# Nanobody mutations against an acylphosphatase

The target is an acylphosphatase from Desulfuromonadales.

Target sequence: MSCFAHQYADEDYLRVLLTIRGQVQGVSFRKQALKRALELNVSGWIKNLDDGSVQGCLEGAAPDVEELLQWCSLGPEPARVQSIESEFHDYAGEFDGFYIIYPD

Starting nanobody, numbered sequentially rather than by an antibody scheme: QVQLVESGGGSVQAGGSLRLSCAASGNISSIFILGWFRQGPGKEREGVASILIRYGRPYYTDSVKGRFTISQDNAKNTIYLQMNSLKPEDTAMYFCAGYDLVRRGSSRAEWFDYWGRGTQVTVSS

Predicted complex (target, then binder):
Amino acid sequence: MSCFAHQYADEDYLRVLLTIRGQVQGVSFRKQALKRALELNVSGWIKNLDDGSVQGCLEGAAPDVEELLQWCSLGPEPARVQSIESEFHDYAGEFDGFYIIYPD
Amino acid sequence: QVQLVESGGGSVQAGGSLRLSCAASGNISSIFILGWFRQGPGKEREGVASILIRYGRPYYTDSVKGRFTISQDNAKNTIYLQMNSLKPEDTAMYFCAGYDLVRRGSSRAEWFDYWGRGTQVTVSS
Repeated sequence: MSCFAHQYADEDYLRVLLTIRGQVQGVSFRKQALKRALELNVSGWIKNLDDGSVQGCLEGAAPDVEELLQWCSLGPEPARVQSIESEFHDYAGEFDGFYIIYPD
Repeated sequence: QVQLVESGGGSVQAGGSLRLSCAASGNISSIFILGWFRQGPGKEREGVASILIRYGRPYYTDSVKGRFTISQDNAKNTIYLQMNSLKPEDTAMYFCAGYDLVRRGSSRAEWFDYWGRGTQVTVSS
């Protein structure tokens, strides 16, 4: 019984912590992710990590978060996404917008 | 545990068309995104198009928008890339790739990077 199905998420709302690896810094990834998140009404944050990856927390309605994740899998044109690691968490409604977090 | 098999590559003159297929088999019930990547001579691998499997929602990079169309046939567990108005710059090895989210434990999912072996597309002027 192996066919395309949606077993990976069954909630109306999602909270996802993700780490995106590849050539993903210095390519406007965070700026474009912010733009997409606002268009999709996804809240949370995104930041560069010291190891060259991009980390984000995405909260919102399931179809909107999934669409943002789809975009993240390709990234903006200069980006070269090699892998994405994610953790699903219970939706908390924690954020009132979407923000870029700059390094300390 | 997921196998992706591409077909439909070949040689074509500029302005021509090709249709690539990617058949998915194995434990595919949790596949989240399927898409197409390409690597041209001397270039880094780049994304081309993807489809969000649950909703059939496509996404295209700007260089192919309007010329390429990604689609899915869920009865055949297959996605397609219809490539029209081909240019020499489209010459590349085209890879089908997939991401699935497999829920482990209470709250964690693990993305798997699945890649086909690729199919060559050559566009001559």

All structures and changes in binding described here are computational predictions, not measurements.

## Mutant 1: I28D, S29R and R103G

Combining I28D and S29R in CDR1 with R103G in CDR3 is computed to be unfavorable. Neither the starting nanobody nor this mutant settles into a reliable pose, so contacts cannot explain the difference. The starting design remains the incumbent, the best so far.

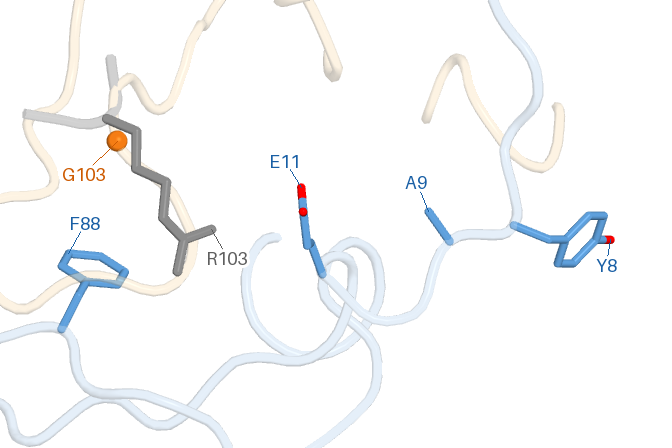
R103G near target Tyr8, Ala9, Glu11 and Phe88, with the old side chain gray, the new one orange and target residues blue. Throughout, dashed lines are the polar contacts of just the one model drawn; the text goes by what most predictions agree on, which may be fewer bonds.

## Mutant 2: I28L and Y59F

I28L in CDR1 with Y59F in CDR2 is predicted to be harmful. One mutation moves a branch point and the other removes a hydroxyl, but the binding mode remains too uncertain to interpret either. Both are dropped.

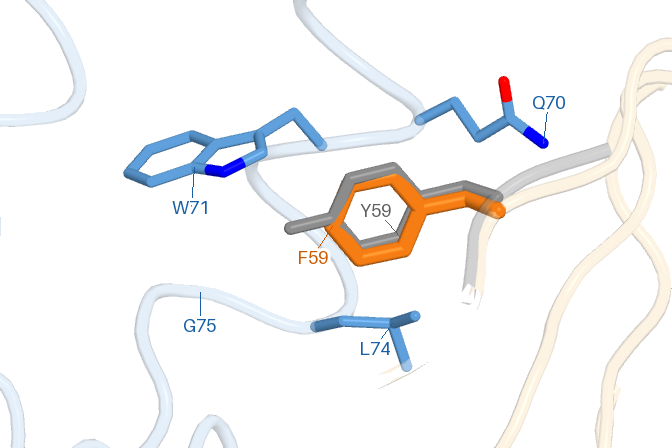
Y59F with target Gln70, Trp71, Leu74 and Gly75.

## Mutant 3: I33D and L52I

The pairing of I33D in CDR1 and L52I in CDR2 is predicted to be damaging. Again there is no dependable pose to explain why, and the starting design stays.

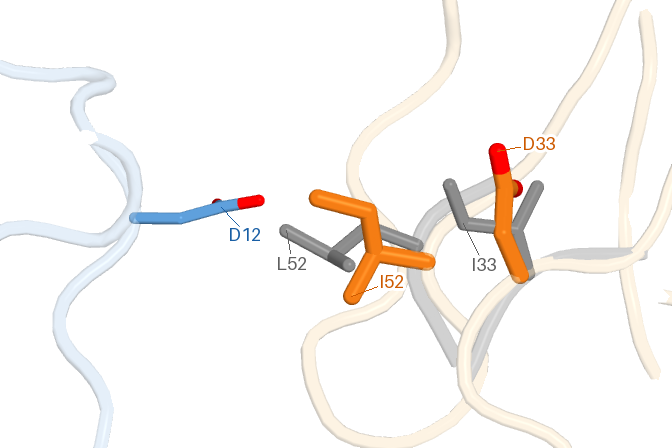
L52I and I33D with target Asp12, the old binder superimposed on the new pose.

## Mutant 4: Y55R and E110V

Y55R in CDR2 and E110V in CDR3 are together computed to be favorable. A credible pose now emerges, in which the binder's Arg55 forms salt bridges with target Asp10 and Glu66 and rests against Pro63. Val110 makes no consistent contact.

Arginine plausibly suits this acidic patch, although removing a glutamate could also ease repulsion from a negatively charged target. This mutant becomes the incumbent.

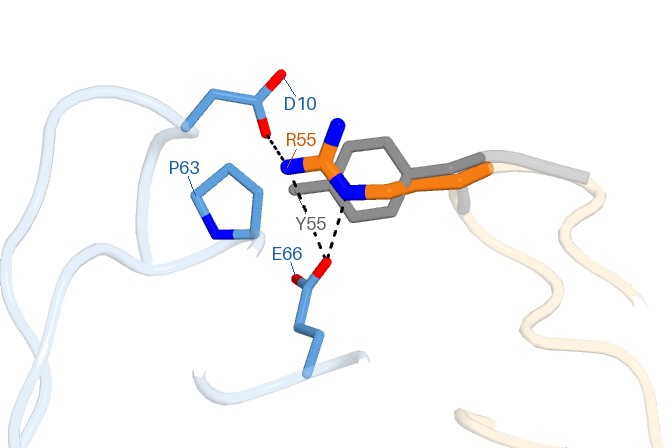
Y55R with target Asp10, Pro63 and Glu66.

## Mutant 5: R55Y, V102T and V110E

Reverting with R55Y and V110E while adding V102T in CDR3 is computed to be unfavorable. The pose becomes uncertain, and with it go Arg55's salt bridges and Val102's faint contact with target Gln7. This supports the previous pair of mutations without separating them, and the incumbent stands.

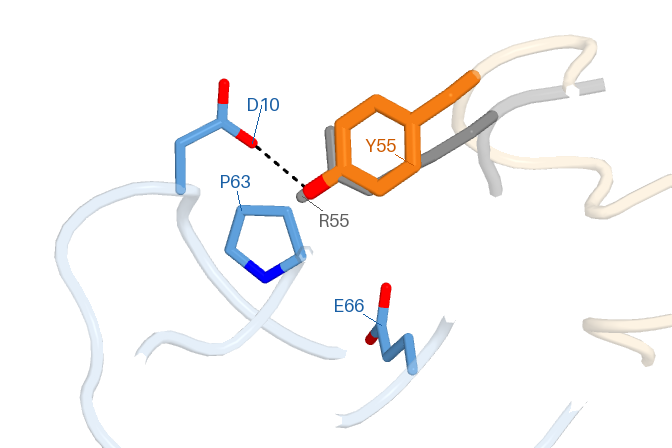
R55Y with target Asp10, Pro63 and Glu66.

## Mutant 6: S50R and I53Y

Two CDR2 mutations, S50R and I53Y, are predicted to be severely damaging. In the incumbent, Ser50 grazes the target helix at Gln70, Ser73 and Leu74, while Ile53 has no regular partner. The mutant lacks a reliable pose, perhaps because arginine cannot fit where serine sits. It is discarded.

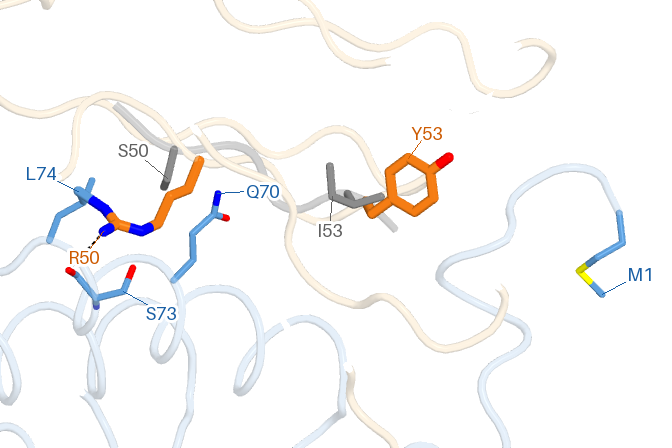
S50R and I53Y with target Met1, Gln70, Ser73 and Leu74.

## Mutant 7: S30N and F32L

In CDR1, S30N with F32L is predicted to be tolerated, with essentially no change. Ser30 only brushes target Phe4 and Ala5, whereas Asn30 hydrogen-bonds to Gln7. Leu32 keeps the phenylalanine's contact with target Glu66 but loses Leu69. Gains and losses may cancel, and the incumbent is retained.

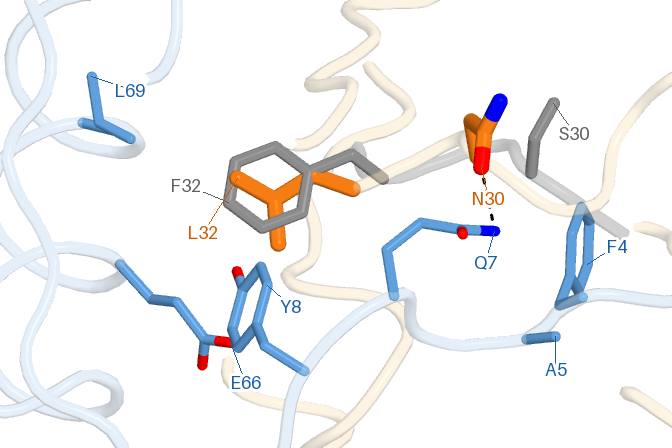
F32L and S30N with target Phe4, Ala5, Gln7, Tyr8, Glu66 and Leu69.

## Mutant 8: L52F and R108N

L52F in CDR2 with R108N in CDR3 is computed to be strongly unfavorable. Leu52 lies against target Glu66, and Arg108 has no stable contact. The mutant has no trustworthy pose, possibly because an aromatic ring crowds the helix. Neither mutation is kept.

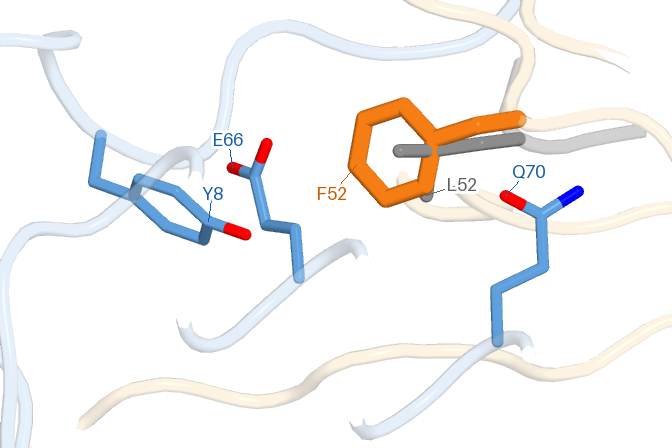
L52F with target Tyr8, Glu66 and Gln70.

## Mutant 9: L52I and W111Y

L52I, now with W111Y in CDR3, is predicted to be advantageous. Ile52 keeps the contact with target Glu66 and adds Gln70, a helical turn away. Where Trp111 only skims target Ile84, Tyr111 sits against Glu85 on the same strand. Binder Glu44 also gains contact with target Arg80.

Both new side chains seem to fit better, though the credit cannot be divided. This is the new incumbent.

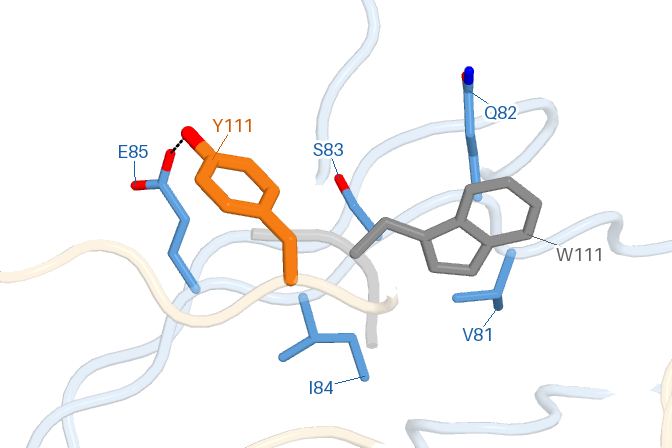
W111Y with target Val81, Gln82, Ser83, Ile84 and Glu85.

## Mutant 10: I31L and S107L

I31L in CDR1 plus S107L in CDR3 is predicted to be harmful. Position 31 stays in marginal contact with target Phe4, and Leu107 reaches target Glu87, which the serine does not. However, binder Leu101 loses Glu87 and its hydrogen bond to target Gln7, and Val102 loses its backbone pairing with target Phe88. The new contact may come at the expense of the loop's existing ones. The incumbent holds.

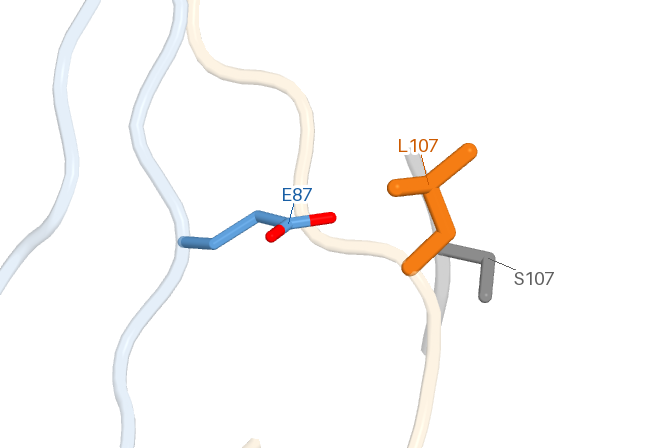
S107L with target Glu87.

## Mutant 11: S29D, S50Y and F112L

With S29D, S50Y and F112L, one in each CDR, the result is computed to be highly unfavorable. The incumbent's Ser50 hydrogen-bonds to target Gln70, Ser29 grazes Cys3 and Phe4, and Phe112 has no lasting contact. The mutant cannot be placed reliably and is rejected. Bulk at position 50 has again accompanied a large setback, suggesting limited room there.

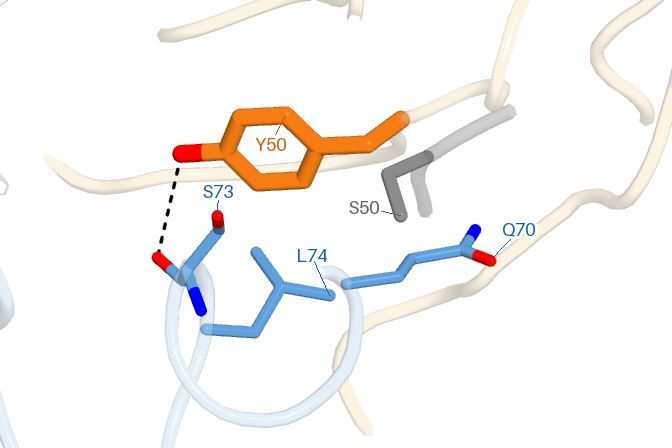
S50Y with target Gln70, Ser73 and Leu74.

## Mutant 12: I52F, V110T and Y111N

The combination of I52F, V110T and Y111N is predicted to be very harmful. It replaces Ile52, which lies on target Glu66 and Gln70, and Tyr111, which lies on Glu85; Val110 has no steady partner. No clear pose survives. As in mutant 8, phenylalanine at 52 is a suspect, though shrinking Tyr111 may also matter. The incumbent is unchanged.

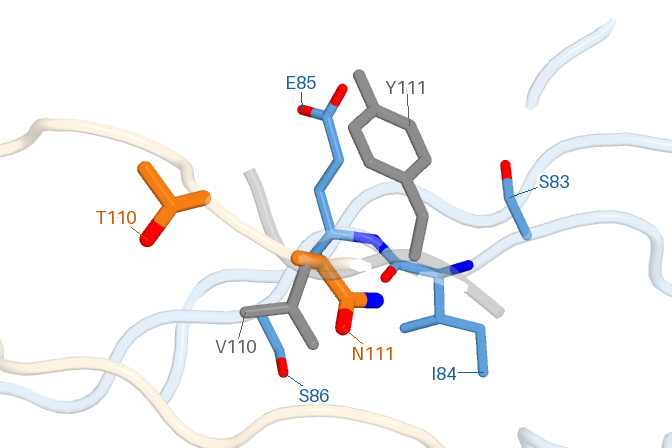
Y111N and V110T with target Ser83, Ile84, Glu85 and Ser86, the mutant superimposed on the earlier design's pose.

## Mutant 13: Y99L and D100I

The adjacent CDR3 mutations Y99L and D100I are predicted to be damaging. Tyr99 hydrogen-bonds to the backbone of target Leu69 and contacts Ser73 and Ile84; Leu99 retains only Ile84. Ile100 loses the aspartate's slight contact with target Ser86. Farther along, Val102's backbone bond to target Phe88 and Arg103's salt bridge to target Asp90 disappear. The loop appears to loosen, and the pair is not kept.

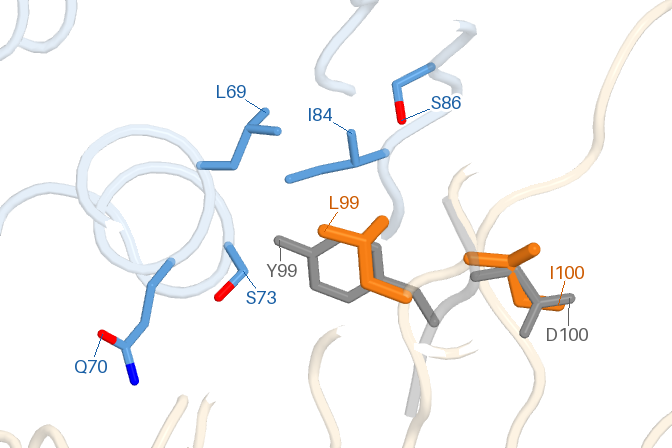
Y99L and D100I with target Leu69, Gln70, Ser73, Ile84 and Ser86.

## Mutant 14: L101A and R103S

L101A with R103S, both in CDR3, is computed to be strongly unfavorable. Leu101 nestles among target Tyr8, Val16, Leu69, Ser86, Glu87 and Phe88, whereas alanine merely brushes Gln7. Ser103 loses the arginine's salt bridge to target Asp90 and most of its contact with Phe88. Shortening both side chains probably removes a hydrophobic anchor and a charge pair at once. The incumbent stays.

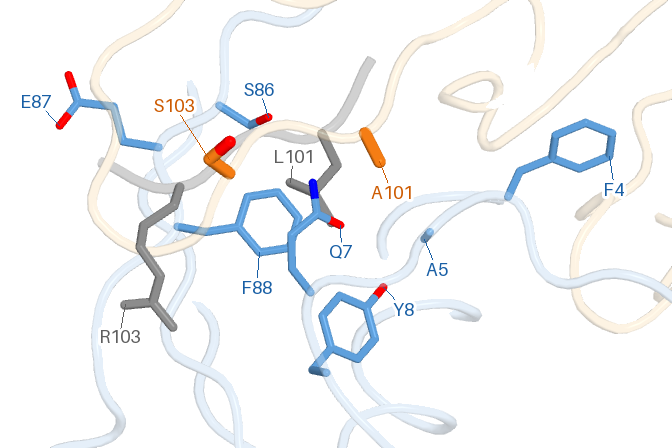
L101A and R103S with target Phe4, Ala5, Gln7, Tyr8, Ser86, Glu87 and Phe88.

## Mutant 15: F32L, D100A and F112D

F32L in CDR1, joined by D100A and F112D in CDR3, is predicted to be helpful. Leu32 preserves the contacts with target Glu66 and Leu69. Ala100 makes a backbone hydrogen bond to target Ser86, which Asp100 only grazes, and Asp112 comes just within reach of target Gln82 and Ser83. Binder Ile28, Ile31 and Leu34 gather on target Phe4, although Glu46 loses its salt bridge to target Arg80.

A small, neutral residue at 100 may let the backbone approach the strand, but no mutation is isolated. All three enter the incumbent.

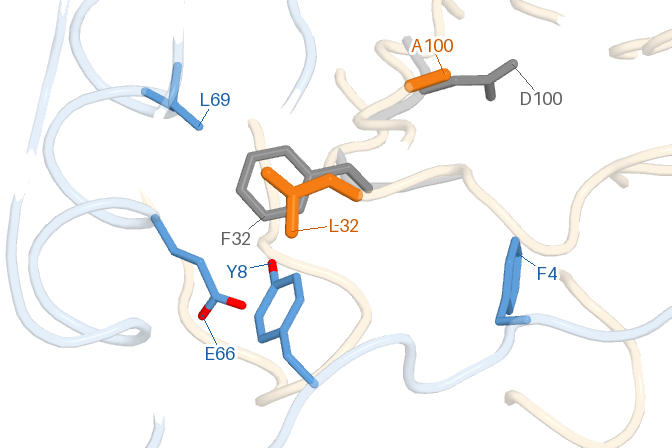
F32L and D100A with target Phe4, Tyr8, Glu66 and Leu69.

## Mutant 16: Y99L and G105S

Y99L, this time with G105S in CDR3, is computed to be strongly favorable. The pose shifts: Tyr99 contacts target Ser73 and Ile84, but Leu99 lies against Leu69. Binder Leu32 moves from target Glu66 to Phe88, and framework Arg45 hydrogen-bonds to the backbone of target Gln82. Position 105 has no persistent contact before or after.

Y99L also appears in the unfavorable mutant 13, so its value probably depends on its neighbors and the pose. Ser105 might contribute by restricting the loop's shape. This mutant takes over as incumbent.

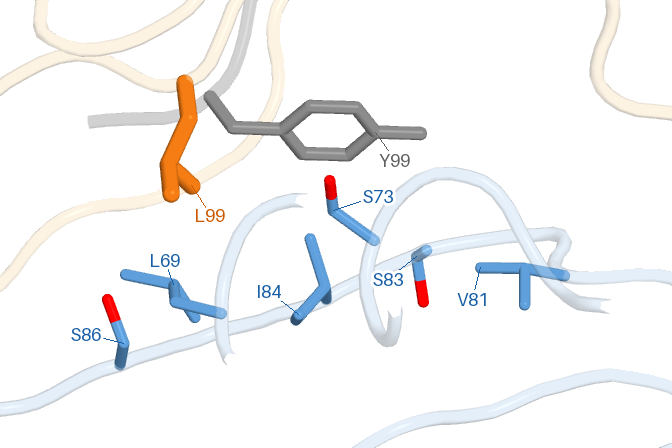
Y99L with target Leu69, Ser73, Val81, Ser83, Ile84 and Ser86.

## Mutant 17: Y59L and Y111I

Replacing tyrosines through Y59L in CDR2 and Y111I in CDR3 is predicted to be harmful. Leu59 still contacts target Gln70, Trp71 and Leu74, and Ile111 still pairs with the backbone of Ser86 and touches Phe88. Elsewhere, Leu32 loses target Phe88 and Ser50 loses its backbone hydrogen bond to target Gln70. The rings may fill these sites better, but the contacts explain little. Both tyrosines stay.

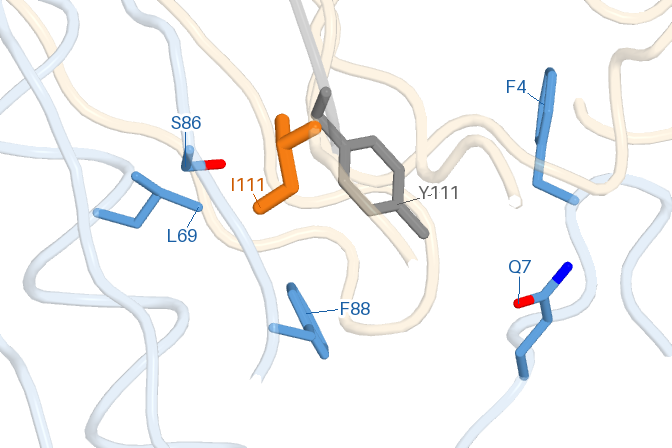
Y111I with target Phe4, Gln7, Leu69, Ser86 and Phe88.

## Mutant 18: I52T and G56K

The CDR2 pair I52T and G56K is predicted to be severely damaging. Ile52 spans target Glu66, Glu67 and Gln70, while the smaller, polar threonine reaches only Gln70. Binder Arg55 also loses its salt bridge to Glu67. Lys56, like the glycine, finds no stable partner and might distort the loop. The incumbent is kept.

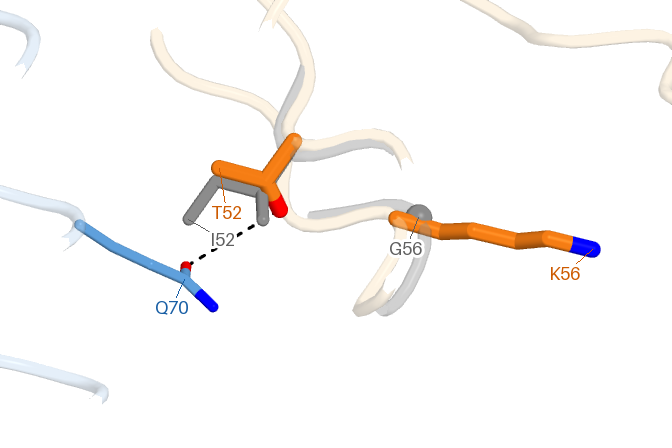
I52T and G56K with target Gln70, the old binder superimposed on the new pose.

## Mutant 19: L32I and D112S

L32I in CDR1 with D112S in CDR3 is predicted to be harmless, leaving the result about level. Either isomer at 32 contacts target Phe88, and either residue at 112 just skims Ile84 and Glu85. Added binder contacts with target Phe4 bring no evident benefit, so the incumbent remains.

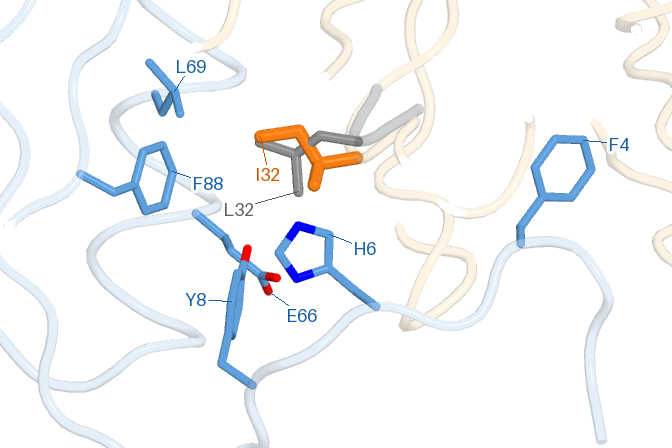
L32I with target Phe4, His6, Tyr8, Glu66, Leu69 and Phe88.

## What the predictions favor

The best design is mutant 16, which carries F32L, L52I, Y55R, Y99L, D100A, G105S, E110V, W111Y and F112D. It is predicted to bind far better than the start, with a confidently modelled interface.

Final sequence: QVQLVESGGGSVQAGGSLRLSCAASGNISSILILGWFRQGPGKEREGVASIIIRRGRPYYTDSVKGRFTISQDNAKNTIYLQMNSLKPEDTAMYFCAGLALVRRSSSRAVYDDYWGRGTQVTVSS

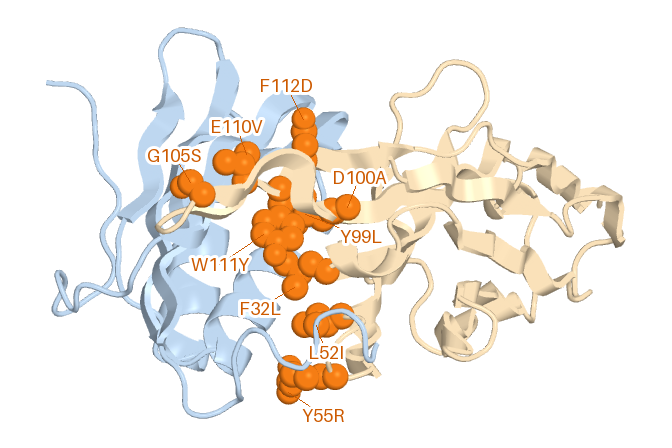
The final complex, with the target pale blue, the binder pale orange and side chains that differ from the start as orange spheres.

The predictions favor positive charge facing the target's acidic Asp10, Glu66 and Glu67, supplied by binder Arg54, Arg55 and Arg57. Along the helix, they favor a small hydrogen-bonding Ser50 at target Gln70, an aliphatic Ile52 beside it, and Tyr59 over Trp71 and Leu74. Aliphatic binder residues cover target Leu69, through Ile33 and Leu99, and Phe88, through leucine or isoleucine at 32.

The target's strand takes backbone pairing, with binder Ala109 bonded to Phe88 and Tyr111 to Ser86. Binder Arg108 and Glu46 add salt bridges to target Glu87 and Arg80. Leu101 and Arg103 appear important in the earlier pose but are not among the final contacts.

The predictions discourage bulk at 50, phenylalanine or threonine at 52, and replacing the tyrosines at 59 and 111 with smaller residues. Each was tested alongside other mutations, so these cautions are inferences, and Y99L shows how much an outcome can depend on context.